User: How can a small binder grip a site that mixes greasy and charged side chains across helices and loops? The target is an SRPBCC domain-containing protein from Devosia.

Target sequence: MAQSNSARSFAPDEVLEITRMFDAPRELAWRMWCDPEHMVRWHGPEGYWLTDCEIDFRVGGRWRRCMSRAADHAHWIYGTYLEIEEPSRLRFTYINDFDEHEMVVTLDFTERDGKTVMHFHQAPFISVEERDSHAWGWSSGLDLLAAYLLVVKAGDGRLVGRPRIDGVAEDIAAAKARQEEVRRADTAKAH

Starting minibinder: MLDVEKLAETGIKILDLEEVDKEKGIIRLLAELLPGWYHWLEFKVDPDDYDDIVEEVYEKFGLKR

Co-folded model of the target and the binder:
Amino acid sequence: MAQSNSARSFAPDEVLEITRMFDAPRELAWRMWCDPEHMVRWHGPEGYWLTDCEIDFRVGGRWRRCMSRAADHAHWIYGTYLEIEEPSRLRFTYINDFDEHEMVVTLDFTERDGKTVMHFHQAPFISVEERDSHAWGWSSGLDLLAAYLLVVKAGDGRLVGRPRIDGVAEDIAAAKARQEEVRRADTAKAH
Amino acid sequence: MLDVEKLAETGIKILDLEEVDKEKGIIRLLAELLPGWYHWLEFKVDPDDYDDIVEEVYEKFGLKR
């Protein structure tokens, strides 16, 4: 058997499963995974953004994404599409650049009352630590996907600039925190 | 095209409006998409309805000019 398949029994600590309901039609939820213009708007762990997103959306097609958390940071993930049954099933290999360990991601989409239920399965992980790290990253990205889908439904709204970096409120909050730190330092000097 | 009622139904907090190009019907709304995460959302609106839509946004989301 040359190919891994998700029907193979994996130990529970090798597996990540996530089930999410999105308030969007299945076809729209599906498009978020195949269109790089959308993928760059939602994909990535909290604090990260995509600096590259390439998708050859066909069975045997390659994909790659570069995630960054700083100007001099790059974390490549890449793989190959194994199954594409639009709009209900997507399977692809998933490799992080740091260990060359191949996993398979399987997404199953069903429609329920005009909304989308997405079942996410990723396996096998090398360790519980890597699985839990991926669980955190996927959960935060999927939270933004849920919000992004609502924006797209409300009139094809588009985030301006890169999400999570070009957020004005973050700049304002950081500036206010810095100002308060200076004020407290001045008060401490007065003592 | 922006559907103001549908956006309001999402429960997404809208904090500000920026008028970008009335002739092309482009506005931006400052939204809190996740707690503490603010993003400008750019929407197309019908230029013939532009002033009415801007007024509707101010009223629907309780914004101050």
């Amino acid at each position: 058997m040359a190919q891994s398949n998700s029907a193979r029994s994996f130990a529970p600590d090798e597996v990540l499963e996530i089930t999410r309901m999105f308030d969007a039609p299945r076809e729209l939820a599906w498009r978020m995974w195949c269109d790089p213009e959308h993928m760059v708007r939602w994909h990535g762990p909290e604090g990260y953004w995509l600096t590259d997103c390439e998708i050859d959306f066909r069975v045997g097609g390659r994909w790659r994404r570069c995630m960054s958390r700083a100007a001099d940071h790059a974390h490549w993930i890449y793989g190959t599409y194994l199954e594409i049954e639009e709009p209900s099933r997507l399977r692809f290999t998933y490799i992080n650049d740091f260990d060359e360990h191949e996993m398979v991601v399987t997404l199953d989409f069903t429609e329920r009352d005009g909304k989308t239920v997405m079942h996410f399965h990723q396996a096998p992980f090398i360790s519980v630590e890597e699985r839990d790290s991926h669980a955190w990253g996927w959960s935060s990205g999927l939270d933004l996907l849920a919000a992004y889908l609502l924006v797209v439904k409300a009139g094809d709204g588009r985030l301006v600039g890169r999400p999570r970096i070009d957020g004005v409120a973050e700049d304002i909050a950081a500036a206010k925190a810095r100002q308060e730190e200076v004020r407290r330092a001045d008060t401490a000097k007065a003592h | 095209m922006l559907d103001v009622e549908k956006l309001a139904e999402t429960g997404i907090k809208i904090l500000d409006l920026e008028e970008v190009d009335k002739e092309k019907g482009i506005i931006r709304l400052l939204a809190e998409l996740l707690p503490g995460w603010y993003h400008w959302l750019e929407f197309k609106v019908d230029p013939d309805d532009y002033d009415d839509i801007v007024e509707e946004v101010y009223e629907k989301f309780g914004l101050k000019r």

Model: It must cover nonpolar surface without stranding polar groups. Here the binder's third strand pairs with the backbone of target R158 and V160, while its first helix and second strand meet the target helix spanning D143 to A154. All structures and binding outcomes here are computed, not measured.

User: The starting binder is our baseline. What does L to F at position 33 do?

Model: It gives a predicted loss. This second-strand residue keeps target L144 and A147 but trades L159 for Y148 and V151. The ring may fit less well between helix and loop.

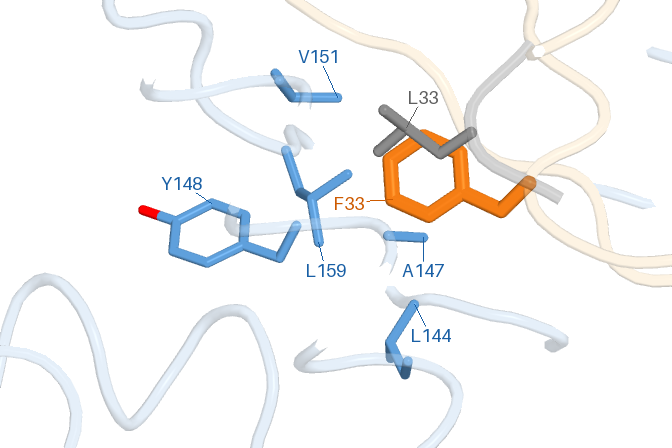
L to F at position 33 near target L144, A147 and L159, with the old side chain gray, the new orange and target residues blue. Each close-up shows one of several predicted models, with close polar atoms joined by dashes; the discussion ignores those that don't recur across predictions.

User: What about R to L at position 28, L to F at 34 and H to I at 39?

Model: Predicted affinity decreases sharply. Position 28 loosens from target V160 and position 34 from D143 and L144, although I39 adds target R162. No single replacement can be blamed.

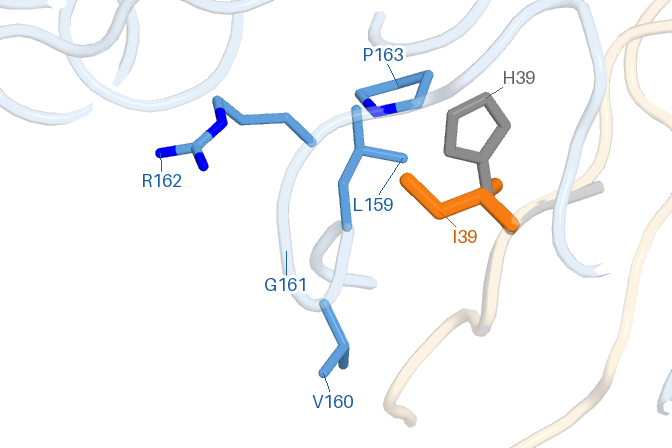
H to I at position 39, beside target L159, R162 and P163.

User: And I to A at position 12?

Model: That is expected to reduce affinity. This loop isoleucine grazes target A147, L150 and V151, whereas alanine reaches only V151. Even light nonpolar coverage seems useful.

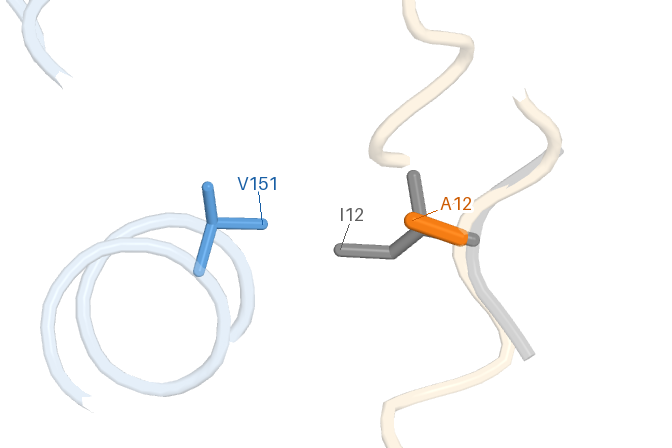
I to A at position 12, near target V151.

User: L to V at position 7?

Model: It comes out far behind in the prediction. Both residues touch target A154 from the first helix, but the binder shifts, and its H39 leaves target L159 and P163. Shorter, branched valine may seat the helix differently.

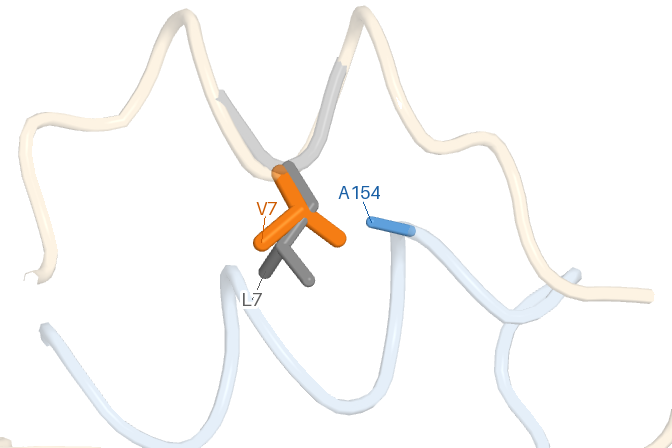
L to V at position 7, beside target A154.

User: Y to R at position 58?

Model: This is predicted to be harmless, with no real gain, so the baseline stays. Neither side chain makes lasting target contact from the second helix.

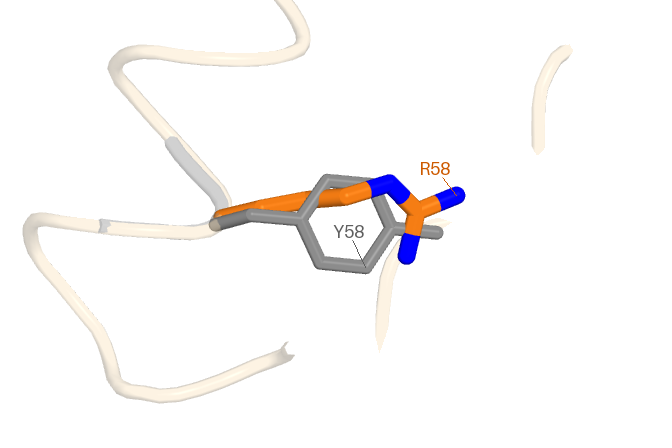
Y to R at position 58, with no target residue close enough to show.

User: Suppose the round combines L to E at position 7, L to W at 41 and E to S at 42.

Model: The predicted loss is large, and no reliable binding arrangement emerges. In the baseline these positions meet target A154, the V151 and L159 pair, and R158, respectively. This round cannot separate their effects.

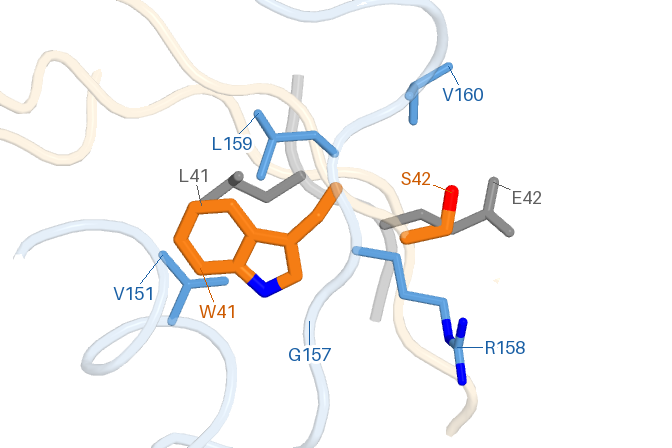
L to W at position 41 and E to S at 42, laid onto the baseline pose near target V151, R158 and L159.

User: And L to W at position 41 alone?

Model: That suffices for a steep predicted loss, again without a trustworthy pose. The third-strand leucine nestles against target V151 and L159, where tryptophan is probably too bulky.

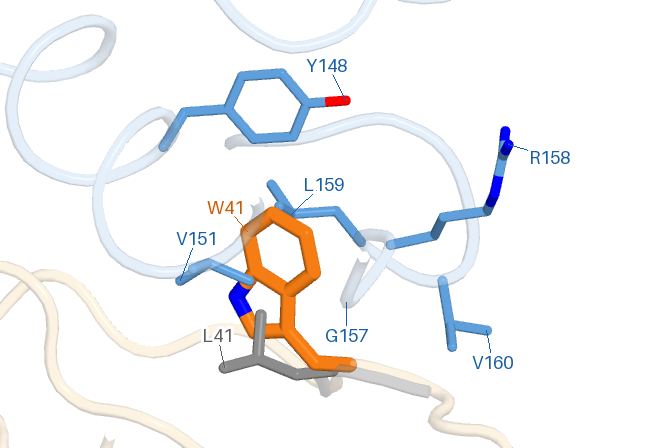
L to W at position 41, laid onto the baseline pose near target V151 and L159.

User: How does L to F at position 7 fare?

Model: Predicted affinity decreases, though the ring keeps target A154 and adds V151. Contacts alone don't explain this; with valine also behind, leucine's shape may matter.

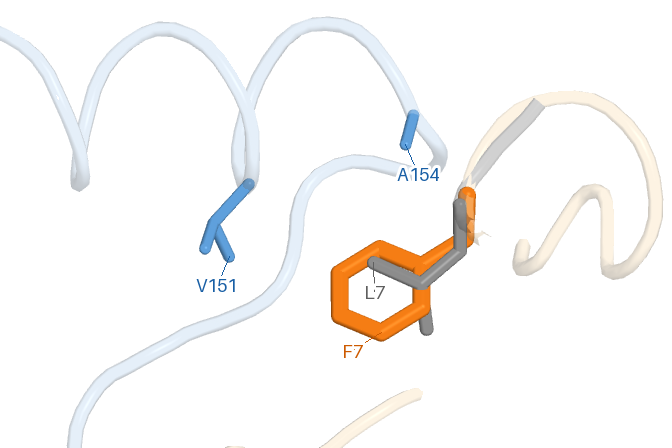
L to F at position 7, near target V151 and A154.

User: E to R at position 42?

Model: It is predicted to be harmful. The backbone hydrogen bond with target R158 disappears, and the new arginine lies against target V160. Repulsion from R158 may disturb the strand pairing.

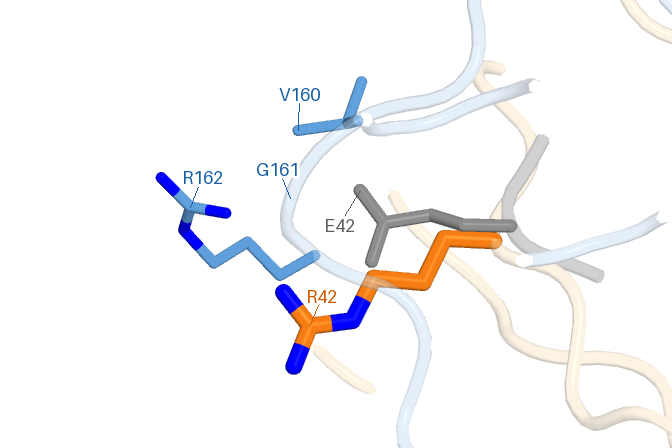
E to R at position 42, near target V160 and R162.

User: L to K at position 33?

Model: This is expected to reduce affinity greatly, and the docking becomes uncertain. Leucine sits among target L144, A147 and L159, where burying a charge is probably costly.

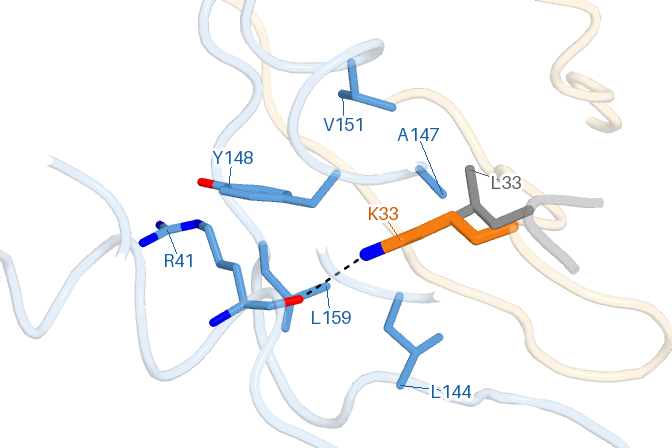
L to K at position 33, among target L144, A147 and L159.

User: What of L to I at position 34, E to N at 42 and F to D at 43?

Model: Together they fall far behind in the prediction, with no dependable pose. The original residues meet target D143 and L144, R158, and G155 and G157, respectively. Altering the paired strand might be responsible, but no replacement is isolated.

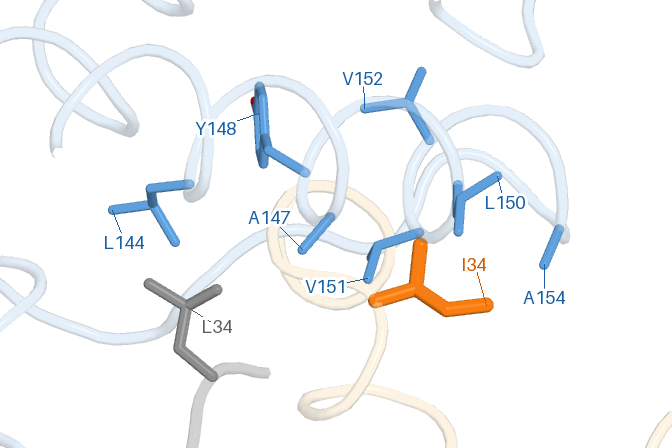
L to I at position 34, laid onto the baseline pose near target L144 and A147.

User: K to E at position 6?

Model: A predicted gain makes this the new baseline. The first-helix residue keeps target A154 and now touches K153 too, plausibly because attraction replaces repulsion between lysines.

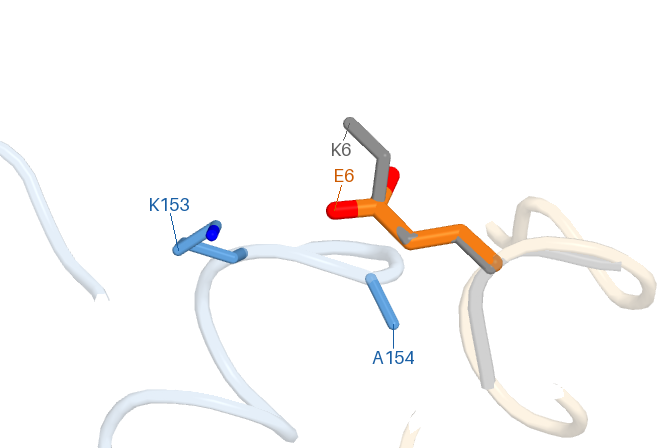
K to E at position 6, beside target K153 and A154.

User: F to Y at position 43?

Model: Predicted affinity increases, and the baseline takes tyrosine. Phenylalanine lies against target V151, G155 and G157. Tyrosine touches G155 and L159 and hydrogen-bonds to the V151 backbone, suggesting that its hydroxyl anchors the ring.

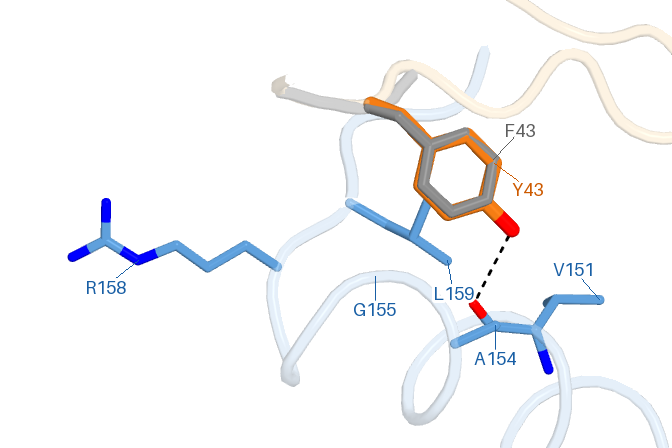
F to Y at position 43, near target V151, G155 and L159.

User: Then Y to L at position 43?

Model: That brings a large predicted loss. The bond to target V151 vanishes, and leucine only brushes target G155, R158 and V160. It probably lacks both the ring's reach and the polar anchor.

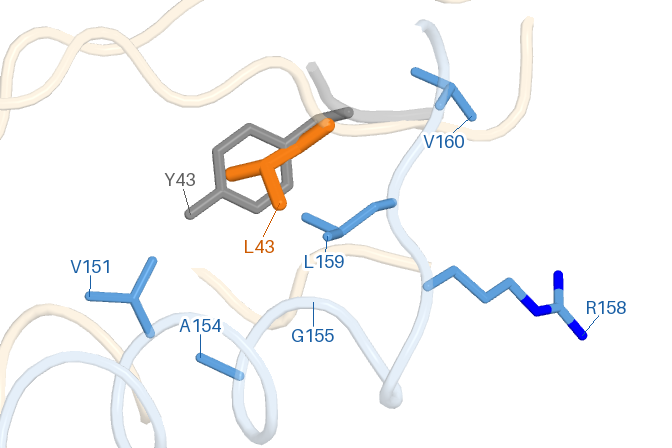
Y to L at position 43, near target V151, G155 and R158.

User: How about T to S at position 10, R to H at 28 and H to F at 39?

Model: The set comes out ahead in the prediction and becomes the baseline. S10 keeps target L150. H28 meets target V160 and hydrogen-bonds to R183, where the baseline's arginine has no lasting contact. F39 gives up a bond to the target R41 backbone but keeps L144 and adds L159 and P163. The binder also shifts, pairing its D16 with target K176, so credit cannot be divided.

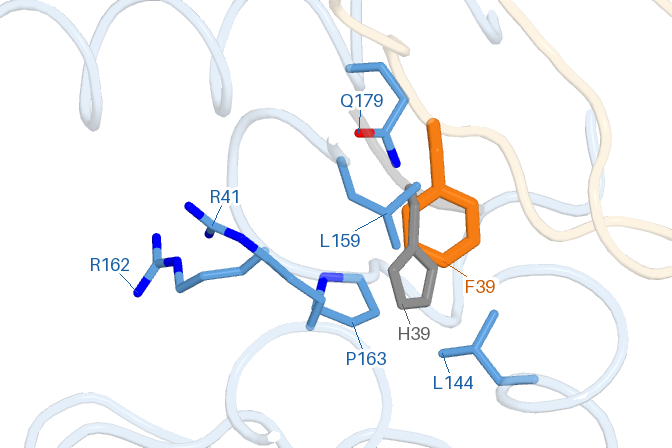
H to F at position 39, among target L144, L159 and P163.

User: I to Y at position 12, E to Y at 18 and E to S at 42?

Model: Predicted affinity decreases steeply, leaving no convincing pose. In the baseline, I12 touches target L150, while E18 forms salt bridges with target K176 and R183, and E42 with R158. Removing both acids may contribute, as may extra bulk at 12.

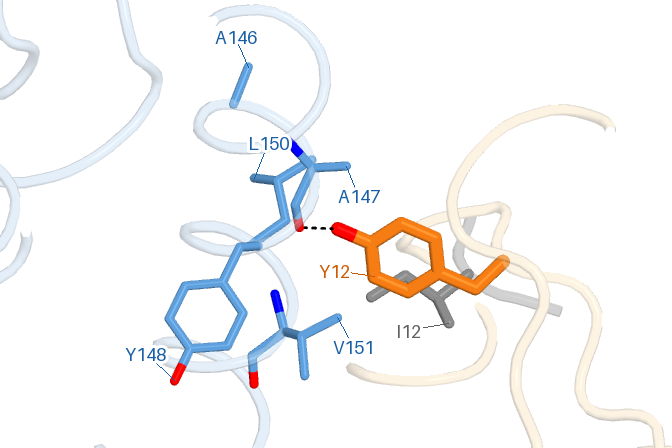
I to Y at position 12, near target A147, L150 and V151.

User: Y to F at position 38?

Model: The prediction is essentially unchanged, so tyrosine stays. A hydrogen bond with target Q179 gives way to packing against target I172, and binder H28 loses target R183. These changes may offset each other.

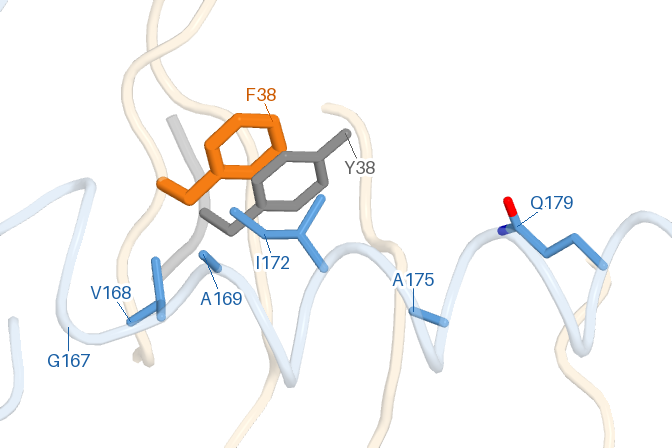
Y to F at position 38, near target I172 and Q179.

User: L to E at position 2, Y to T at 38 and W to D at 40?

Model: These are predicted to be very harmful together. The binder shifts, position 2 loses its slight touch on target A154 and G155, and position 38 loses target Q179. Binder W40 pairs with the target V160 backbone and covers K176, Q179 and R183; aspartate instead forms a salt bridge with target R164. That seems poor compensation, though the effects are entangled.

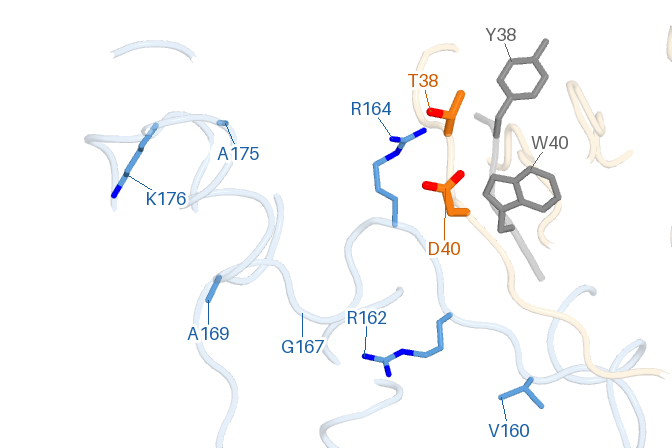
W to D at position 40 and Y to T at 38, near target V160, R164 and K176.

User: Which design is best overall?

Model: The one carrying E6, S10, H28, F39 and Y43 comes out far ahead of the start in the prediction, with a confidently modelled interface.

Final binder: MLDVEELAESGIKILDLEEVDKEKGIIHLLAELLPGWYFWLEYKVDPDDYDDIVEEVYEKFGLKR

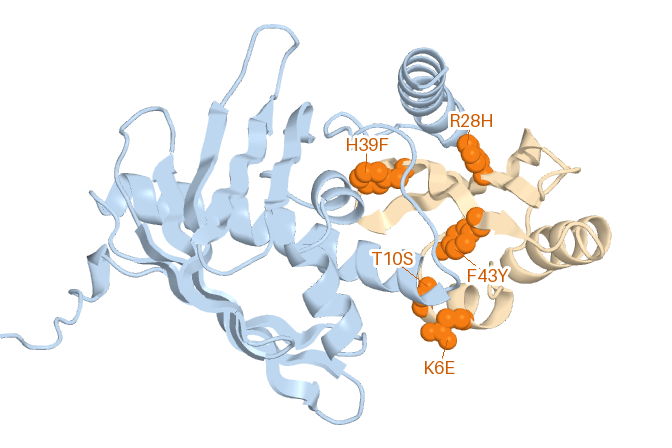
The final complex, with the target pale blue, the binder pale orange and side chains that differ from the start as orange spheres.

User: So what does this target want?

Model: The predictions favor a strand whose positions 40 and 42 pair with the backbone of target V160 and R158. Around it, they favor binder leucines at 7, 33 and 41 and isoleucine at 12, covering target L144, L150, V151, A154 and L159. Tyrosine at 43 adds a bond to the target V151 backbone, and glutamates at 6 and 42 complement target K153 and R158.

Support is less direct for binder D16, E18, H28, F39 and W40, which are never varied alone. The predictions argue against larger rings at binder positions 7, 33 and 41, shorter side chains at 7 and 12, leucine at 43, and positive charge at 33 or 42.